Designing a minibinder against a Rhizobium NUDIX domain-containing protein

Target sequence: MKAMLEEEHRTAAGASPLARDVRQAGAICYRRNKNGDLRILLVGSRRNGRWGVPKGHLDPGETTAAAALREAFEEAGVEGSVDPDVFGSFSYRKDSTPHRYSVSVHLLEVSRMTTEFPEKAMRKQKWFPPKIAIRDVAQPGLRTLLQRLR

Starting binder, 94 residues: NDTGIPFTDGQRAELRYRYQLLGTLIEEATDALKKILRRAFREGKASDGETKAALEAAYDATLAGINALSELQEAADNYYFRQVRLDREARARQ

This is the structural model for those sequences.
Amino acid sequence: MKAMLEEEHRTAAGASPLARDVRQAGAICYRRNKNGDLRILLVGSRRNGRWGVPKGHLDPGETTAAAALREAFEEAGVEGSVDPDVFGSFSYRKDSTPHRYSVSVHLLEVSRMTTEFPEKAMRKQKWFPPKIAIRDVAQPGLRTLLQRLR
Amino acid sequence: NDTGIPFTDGQRAELRYRYQLLGTLIEEATDALKKILRRAFREGKASDGETKAALEAAYDATLAGINALSELQEAADNYYFRQVRLDREARARQ
């Protein structure tokens, strides 16, 4: 630790030596009601409840589609059909790390909501009409992606 | 650096580096706990309410750590920028 910090201070000019680009995948979970109206499932951040999509780090060897489907289940109890093609991506930052988080986003058509899943009760979740989802998501890049669903 | 400010720009940068390091390590621990929860769920052990509650409590503790680091970071920045303002005001009187 100390030796690494001293070395990085000597070699890094103008940038944080801790900064990393972190790869993530996430899912825009959607369904249509009886009238054909689109509905978007959002989850609240554990830290402050701000609305977003289920997302997380890729496991070793995992595709972004597989990670998106897995995270949707783990965080929100979602099961369904994930589009294997990346719909779009966005980046965000946190105040707690110097990292940039790049999220590959897949569309996921929800077929079922399960009652037992790993992060049950750790996050609020809610179905939104698209206009409300666009207004209320925390990340500007995610908002841009949701606007494309029309 | 003639104002008596208790720490330099270099010391401030070093402090920021250290609490970013702590934030990074806490997030890595949180990710590890998430994987432990996932495995417990797949193995049927998460249906034990005490086991799930213990994992959730550990999760909440790492989240509280991140919030505490954010508060520390904000306090240090407020102190620093207050000192810079006072220094600028003192120089303006000269």

The binder meets the target with two helices. Helix 1 runs from the target's Pro17 and Leu18, past its Lys94 to His99 loop and His57, to an acidic cluster (Glu71, Glu74, Glu75, Glu119) near Phe117 and Pro118. Helix 2 lies against the target's Arg46, Arg47 and Met122.

All structures here are modelled, and every effect on binding is a prediction rather than a measurement. Each candidate is built from and compared with the template, the best design so far.

1. The E27K, L37F variant, modelled with the target, is seemingly a far weaker binder. In the template's helix 1, Glu27 pairs with target Lys94 and hydrogen-bonds to Tyr101, while Leu37 rests on target Pro118 and Met122. The candidate cannot be placed reliably. Repulsion between lysines is plausible, though the bulkier Phe37 could also contribute.

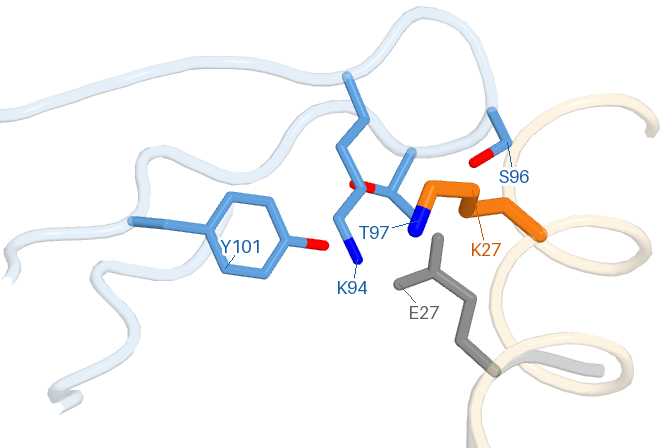
E27K near target Lys94 and Tyr101, with the old side chain gray, the new one orange and target residues blue. Here and below, any dashes link polar atoms that lie close in one sampled model; a bond that most other predictions lack is treated as absent in the text.

2. With I66V introduced in helix 2, predicted affinity holds about steady. Isoleucine grazes target Arg47 and Ser96, and valine settles against Ser96. The binder shifts, its Arg38 taking over from its Lys34 at target Glu71 and Glu119. The template stays.

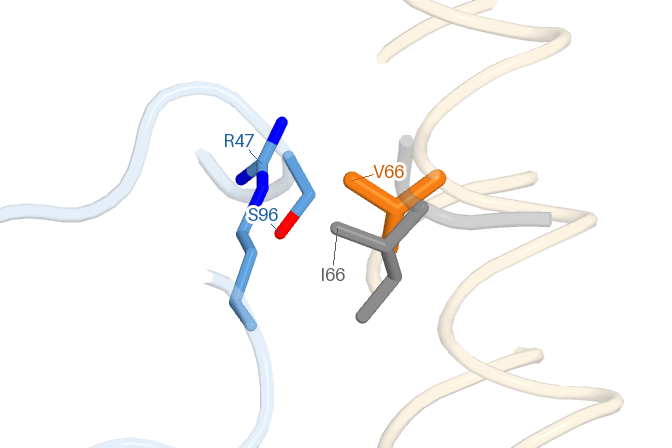
I66V beside target Arg47 and Ser96.

3. The thing to know about G23E with N67D is that it greatly weakens the predicted interaction. Binder Gly23 in helix 1 skims target Ser96 and Thr97, and Asn67 in helix 2 hydrogen-bonds to target Arg47. No dependable pose emerges. Glutamate may crowd the loop, but neither edit is isolated.

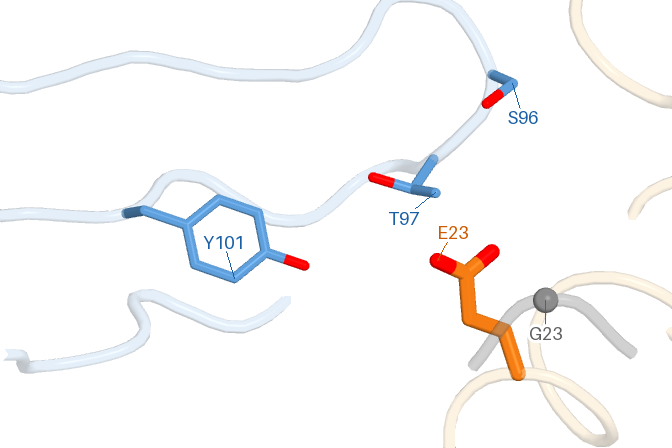
G23E beside target Ser96, Thr97 and Tyr101.

4. The K34Y candidate models as a far weaker binder. Lys34, on binder helix 1, forms salt bridges with target Glu71, Glu75 and Glu119; with tyrosine, the docking becomes uncertain. A bulky neutral ring probably suits this acidic cluster poorly.

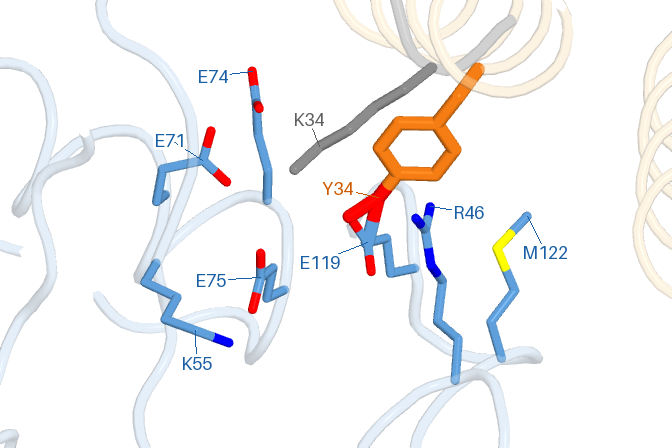
K34Y among target Glu71, Glu74, Glu75 and Glu119.

5. With G23H and L37I introduced, computed affinity falls steeply. Histidine adds bulk facing target Ser96 and Thr97, and isoleucine changes the branching against target Pro118 and Met122. Either could spoil the fit, and the new complex is too uncertain to say which.

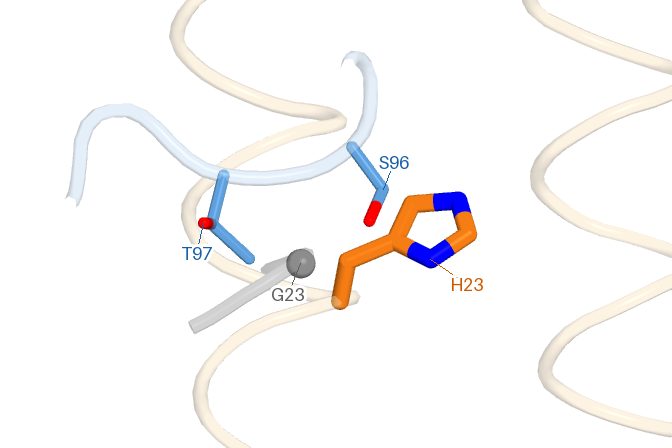
G23H beside target Ser96 and Thr97.

6. Together, E27S, L37F and R38Q greatly weaken the predicted interaction. The edits enlarge binder residue 37 and remove the charges that pair Glu27 with target Lys94 and Arg38 with target Asp59 and Glu74. Lost charge pairing is a reasonable suspect, though there is no trustworthy pose to inspect.

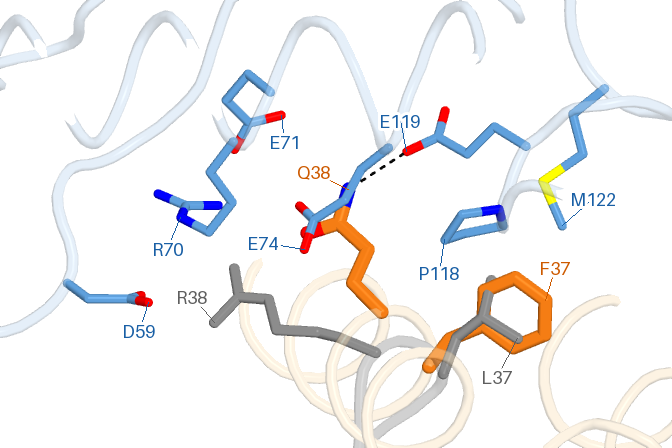
R38Q and L37F with target Asp59, Glu74, Pro118 and Met122.

7. The A76S variant, modelled in complex, is seemingly a stronger binder and becomes the template. Neither side chain at this helix 2 position keeps contact with the target. The pose shifts, with binder Arg38 replacing Lys34 at target Glu71 and Glu75, but the contacts do not explain the gain.

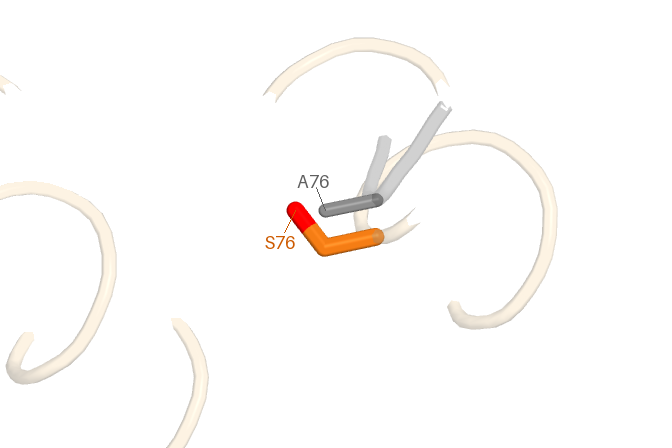
A76S, with no target residue close enough to draw.

8. With V84I introduced, predicted affinity hardly moves, and the edit is dropped. This helix 2 position has no persistent target contact before or after. Binder Arg38 loses glutamate partners as the pose shifts, while Lys34 regains target Glu75, perhaps compensating.

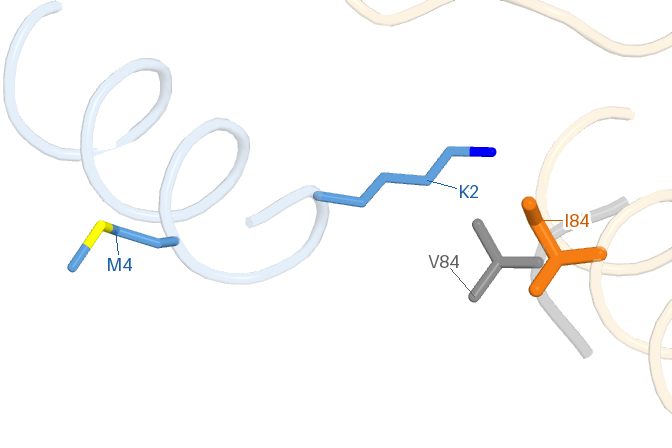
V84I with target Lys2 and Met4.

9. Combining G23V and K52M severely weakens the modelled interaction, leaving no credible pose. Methionine cannot keep the salt bridge from Lys52, on binder helix 2, to target Glu116. Valine may also crowd the target loop facing Gly23; the two effects cannot be separated.

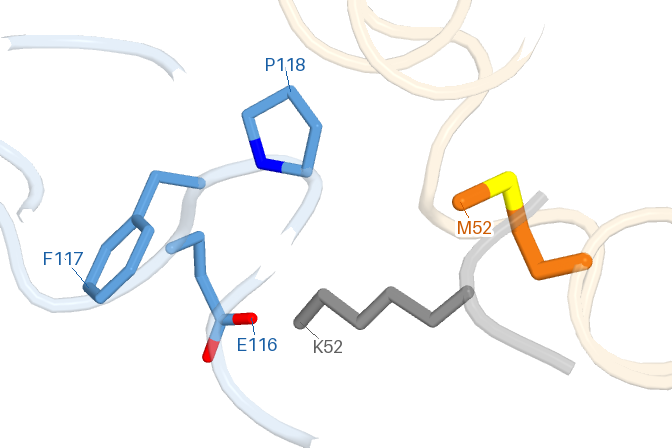
K52M near target Glu116, Phe117 and Pro118.

10. The R12Q, K52E, E56D candidate is predicted to bind far more weakly, and its placement is unresolved. Binder Arg12 in helix 1 has no lasting target partner. Reversing the charge at 52 may repel target Glu116, while shortening Glu56 in helix 2 may strain its salt bridge to target Arg46.

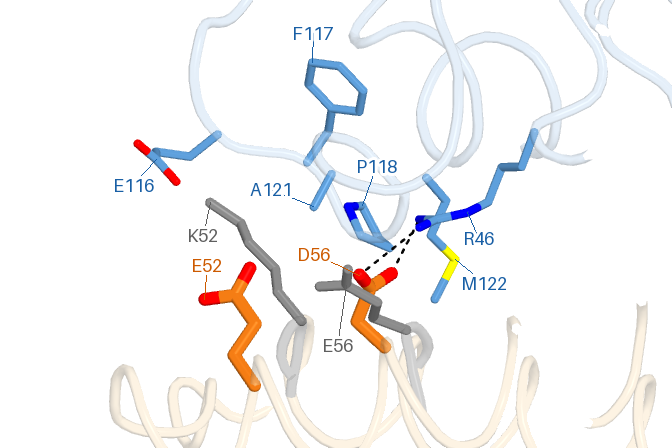
E56D and K52E with target Arg46, Glu116 and Met122.

11. With T3S and D31L introduced, predicted affinity rises, and both join the template. Binder loop position 3 has no steady target contact either way. In helix 1, Asp31 only brushes target His57, whereas leucine packs against it. That nonpolar contact is the likelier cause, although D31L is not tested alone.

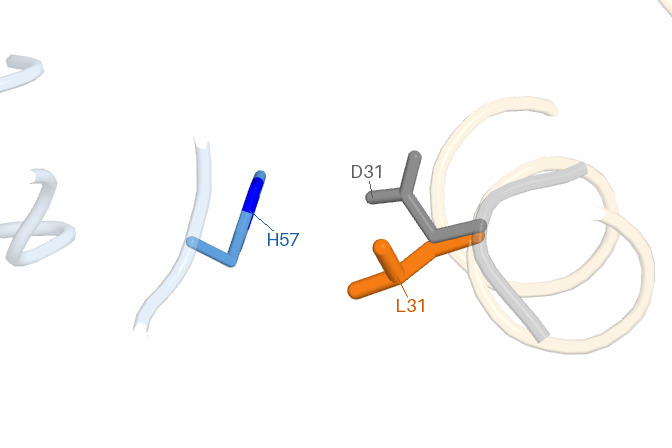
D31L beside target His57.

12. The thing to know about K52L is that it weakens the predicted interaction. Binder Lys52 now lies against target Met122, whereas leucine finds no regular partner, and Arg38 swaps salt bridges as the binder moves. Lysine's reach or charge may help position helix 2.

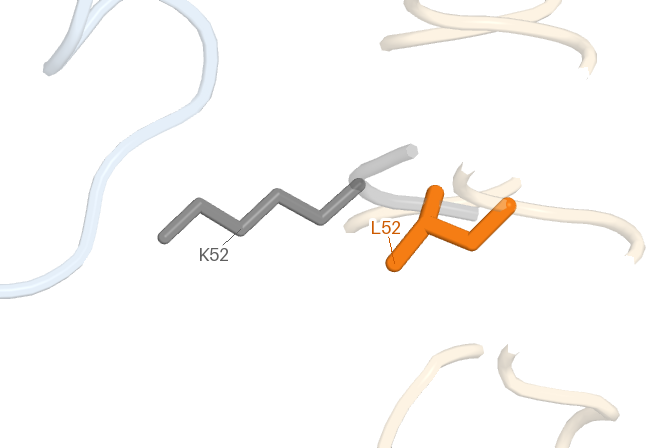
K52L, with no target residue near enough to show.

13. The Y17F, R38W variant models as a much weaker binder, with no reliable placement. Binder Tyr17 in helix 1 covers target Pro17 and Leu18, and Arg38 bridges to target Glu71, Glu74, Glu75 and Glu119. Phenylalanine preserves the ring, so suspicion falls mainly on exchanging arginine for bulky, neutral tryptophan.

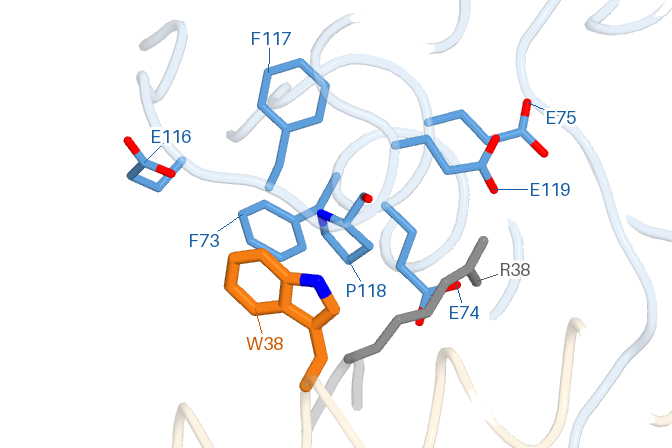
R38W among target Phe73, Glu74, Glu75 and Glu119.

14. With Y17I, K52F and I66Y introduced, computed affinity drops sharply. Binder Tyr66 gains hydrogen bonds to target Lys94 and Ser96, but Ile17 only grazes target Leu5 and Leu18, and Phe52 scarcely reaches target Pro118. Binder Thr24 and Glu27 also lose packing on target Thr97. The new bonds apparently cannot repay these losses.

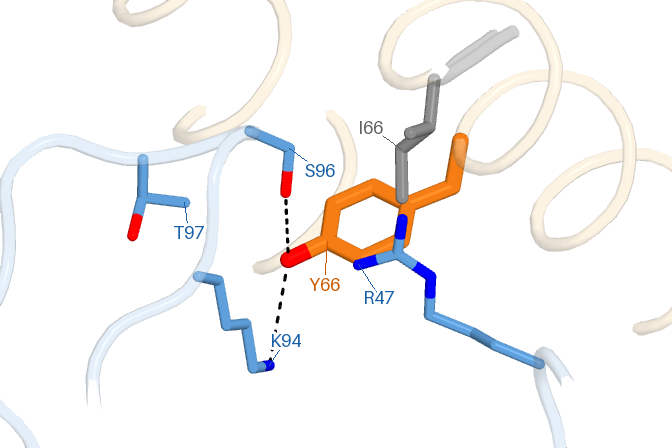
I66Y with target Arg47, Lys94, Ser96 and Thr97.

15. A54S leaves the predicted interaction essentially alone, and the template stands. Neither residue at this helix 2 position engages the target steadily. Binder Lys34 replaces Arg38 at target Glu71, Glu75 and Glu119, seemingly an even trade.

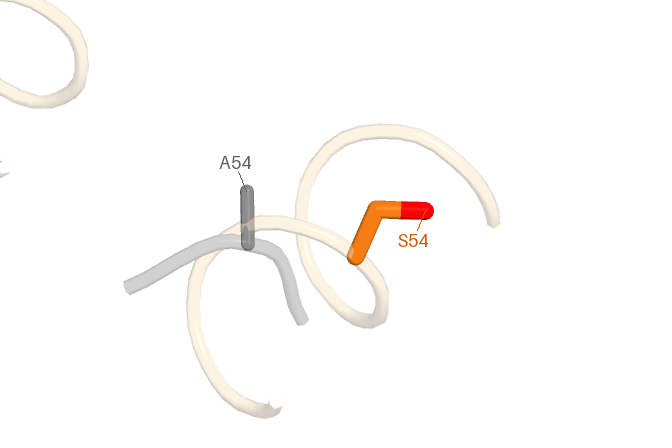
A54S, with no target residue within drawing distance.

16. The T24E, F41M, R42Y candidate, once modelled, looks a far weaker binder. Along binder helix 1, Glu24 keeps target His99 but loses Thr97 and Pro98, Met41 still covers target Phe117 and Pro118, and Tyr42 trades a salt bridge with target Glu74 for packing on Phe73. The lost contacts may matter, but no single edit can be blamed.

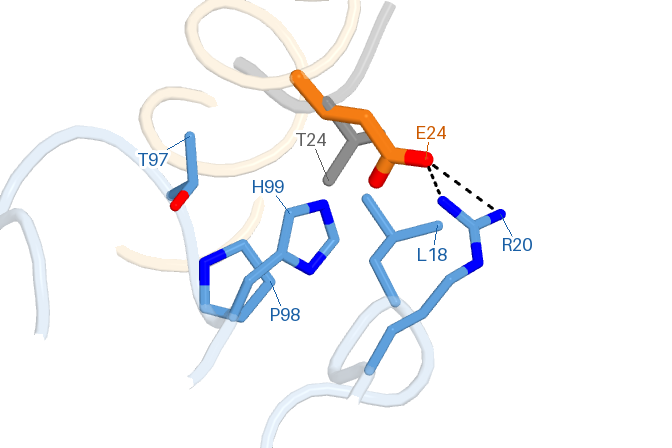
T24E near target Thr97, Pro98 and His99.

17. With G44A, A54S and G65A introduced, predicted affinity rises greatly, and all are kept. None of these positions holds a target contact before or after. A54S alone made little difference, which points to the glycine replacements, or the combination: alanine may stabilize helix 1 at 44 and helix 2 at 65. In the shifted pose, binder Tyr19 packs against target Asp95 and Ser96, Gln20 hydrogen-bonds to the target's Asp95 backbone, and Thr24 leaves target Thr97 and Pro98.

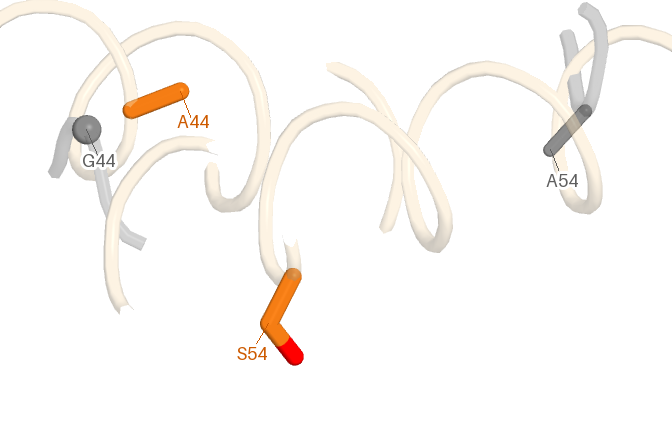
G44A and A54S, with no target residue close enough to draw.

The best design is candidate 17, which carries T3S, D31L, G44A, A54S, G65A and A76S. Its interface is confidently modelled, and it is predicted to bind far better than the start.

Final sequence: NDSGIPFTDGQRAELRYRYQLLGTLIEEATLALKKILRRAFREAKASDGETKASLEAAYDATLAAINALSELQEASDNYYFRQVRLDREARARQ

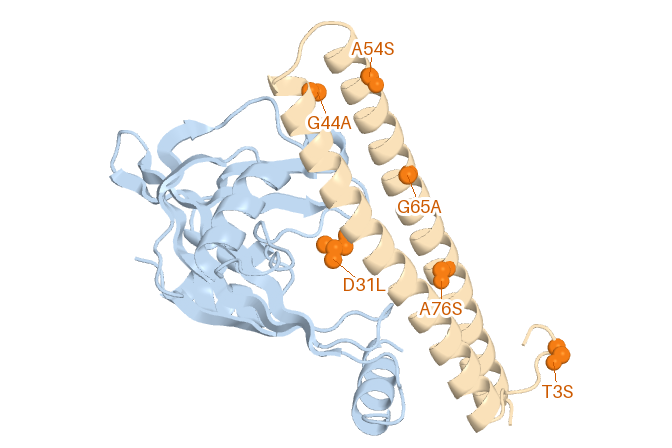
The whole final complex, target pale blue and binder pale orange, with side chains that differ from the start as orange spheres.

The predictions favor a helix 1 that matches the target's charges: acidic Glu27 for target Lys94, and long, basic Lys34 and Arg38 for target Glu119, Asp59 and Glu74. Of these, only Lys34 is tested alone. Around them, the models use aromatic or aliphatic packing, with binder Tyr17 and Leu21 on target Leu18, Leu31 on target His57, and Phe41 on target Phe73, Phe117 and Pro118. Binder Tyr19 and Gln20 hold the target loop around Asp95.

On helix 2, the final model puts binder Leu63 against target Met122, and polar Ser70 with acidic Glu71 and Glu74 at target Arg47. The predictions also prefer lysine at binder position 52, serine at 76 and, probably, alanine over glycine at 44 and 65. They argue against aromatic replacements facing the acidic cluster and, on evidence from combined edits only, against enlarging Gly23, replacing Leu37 or removing the charges at 27 and 38.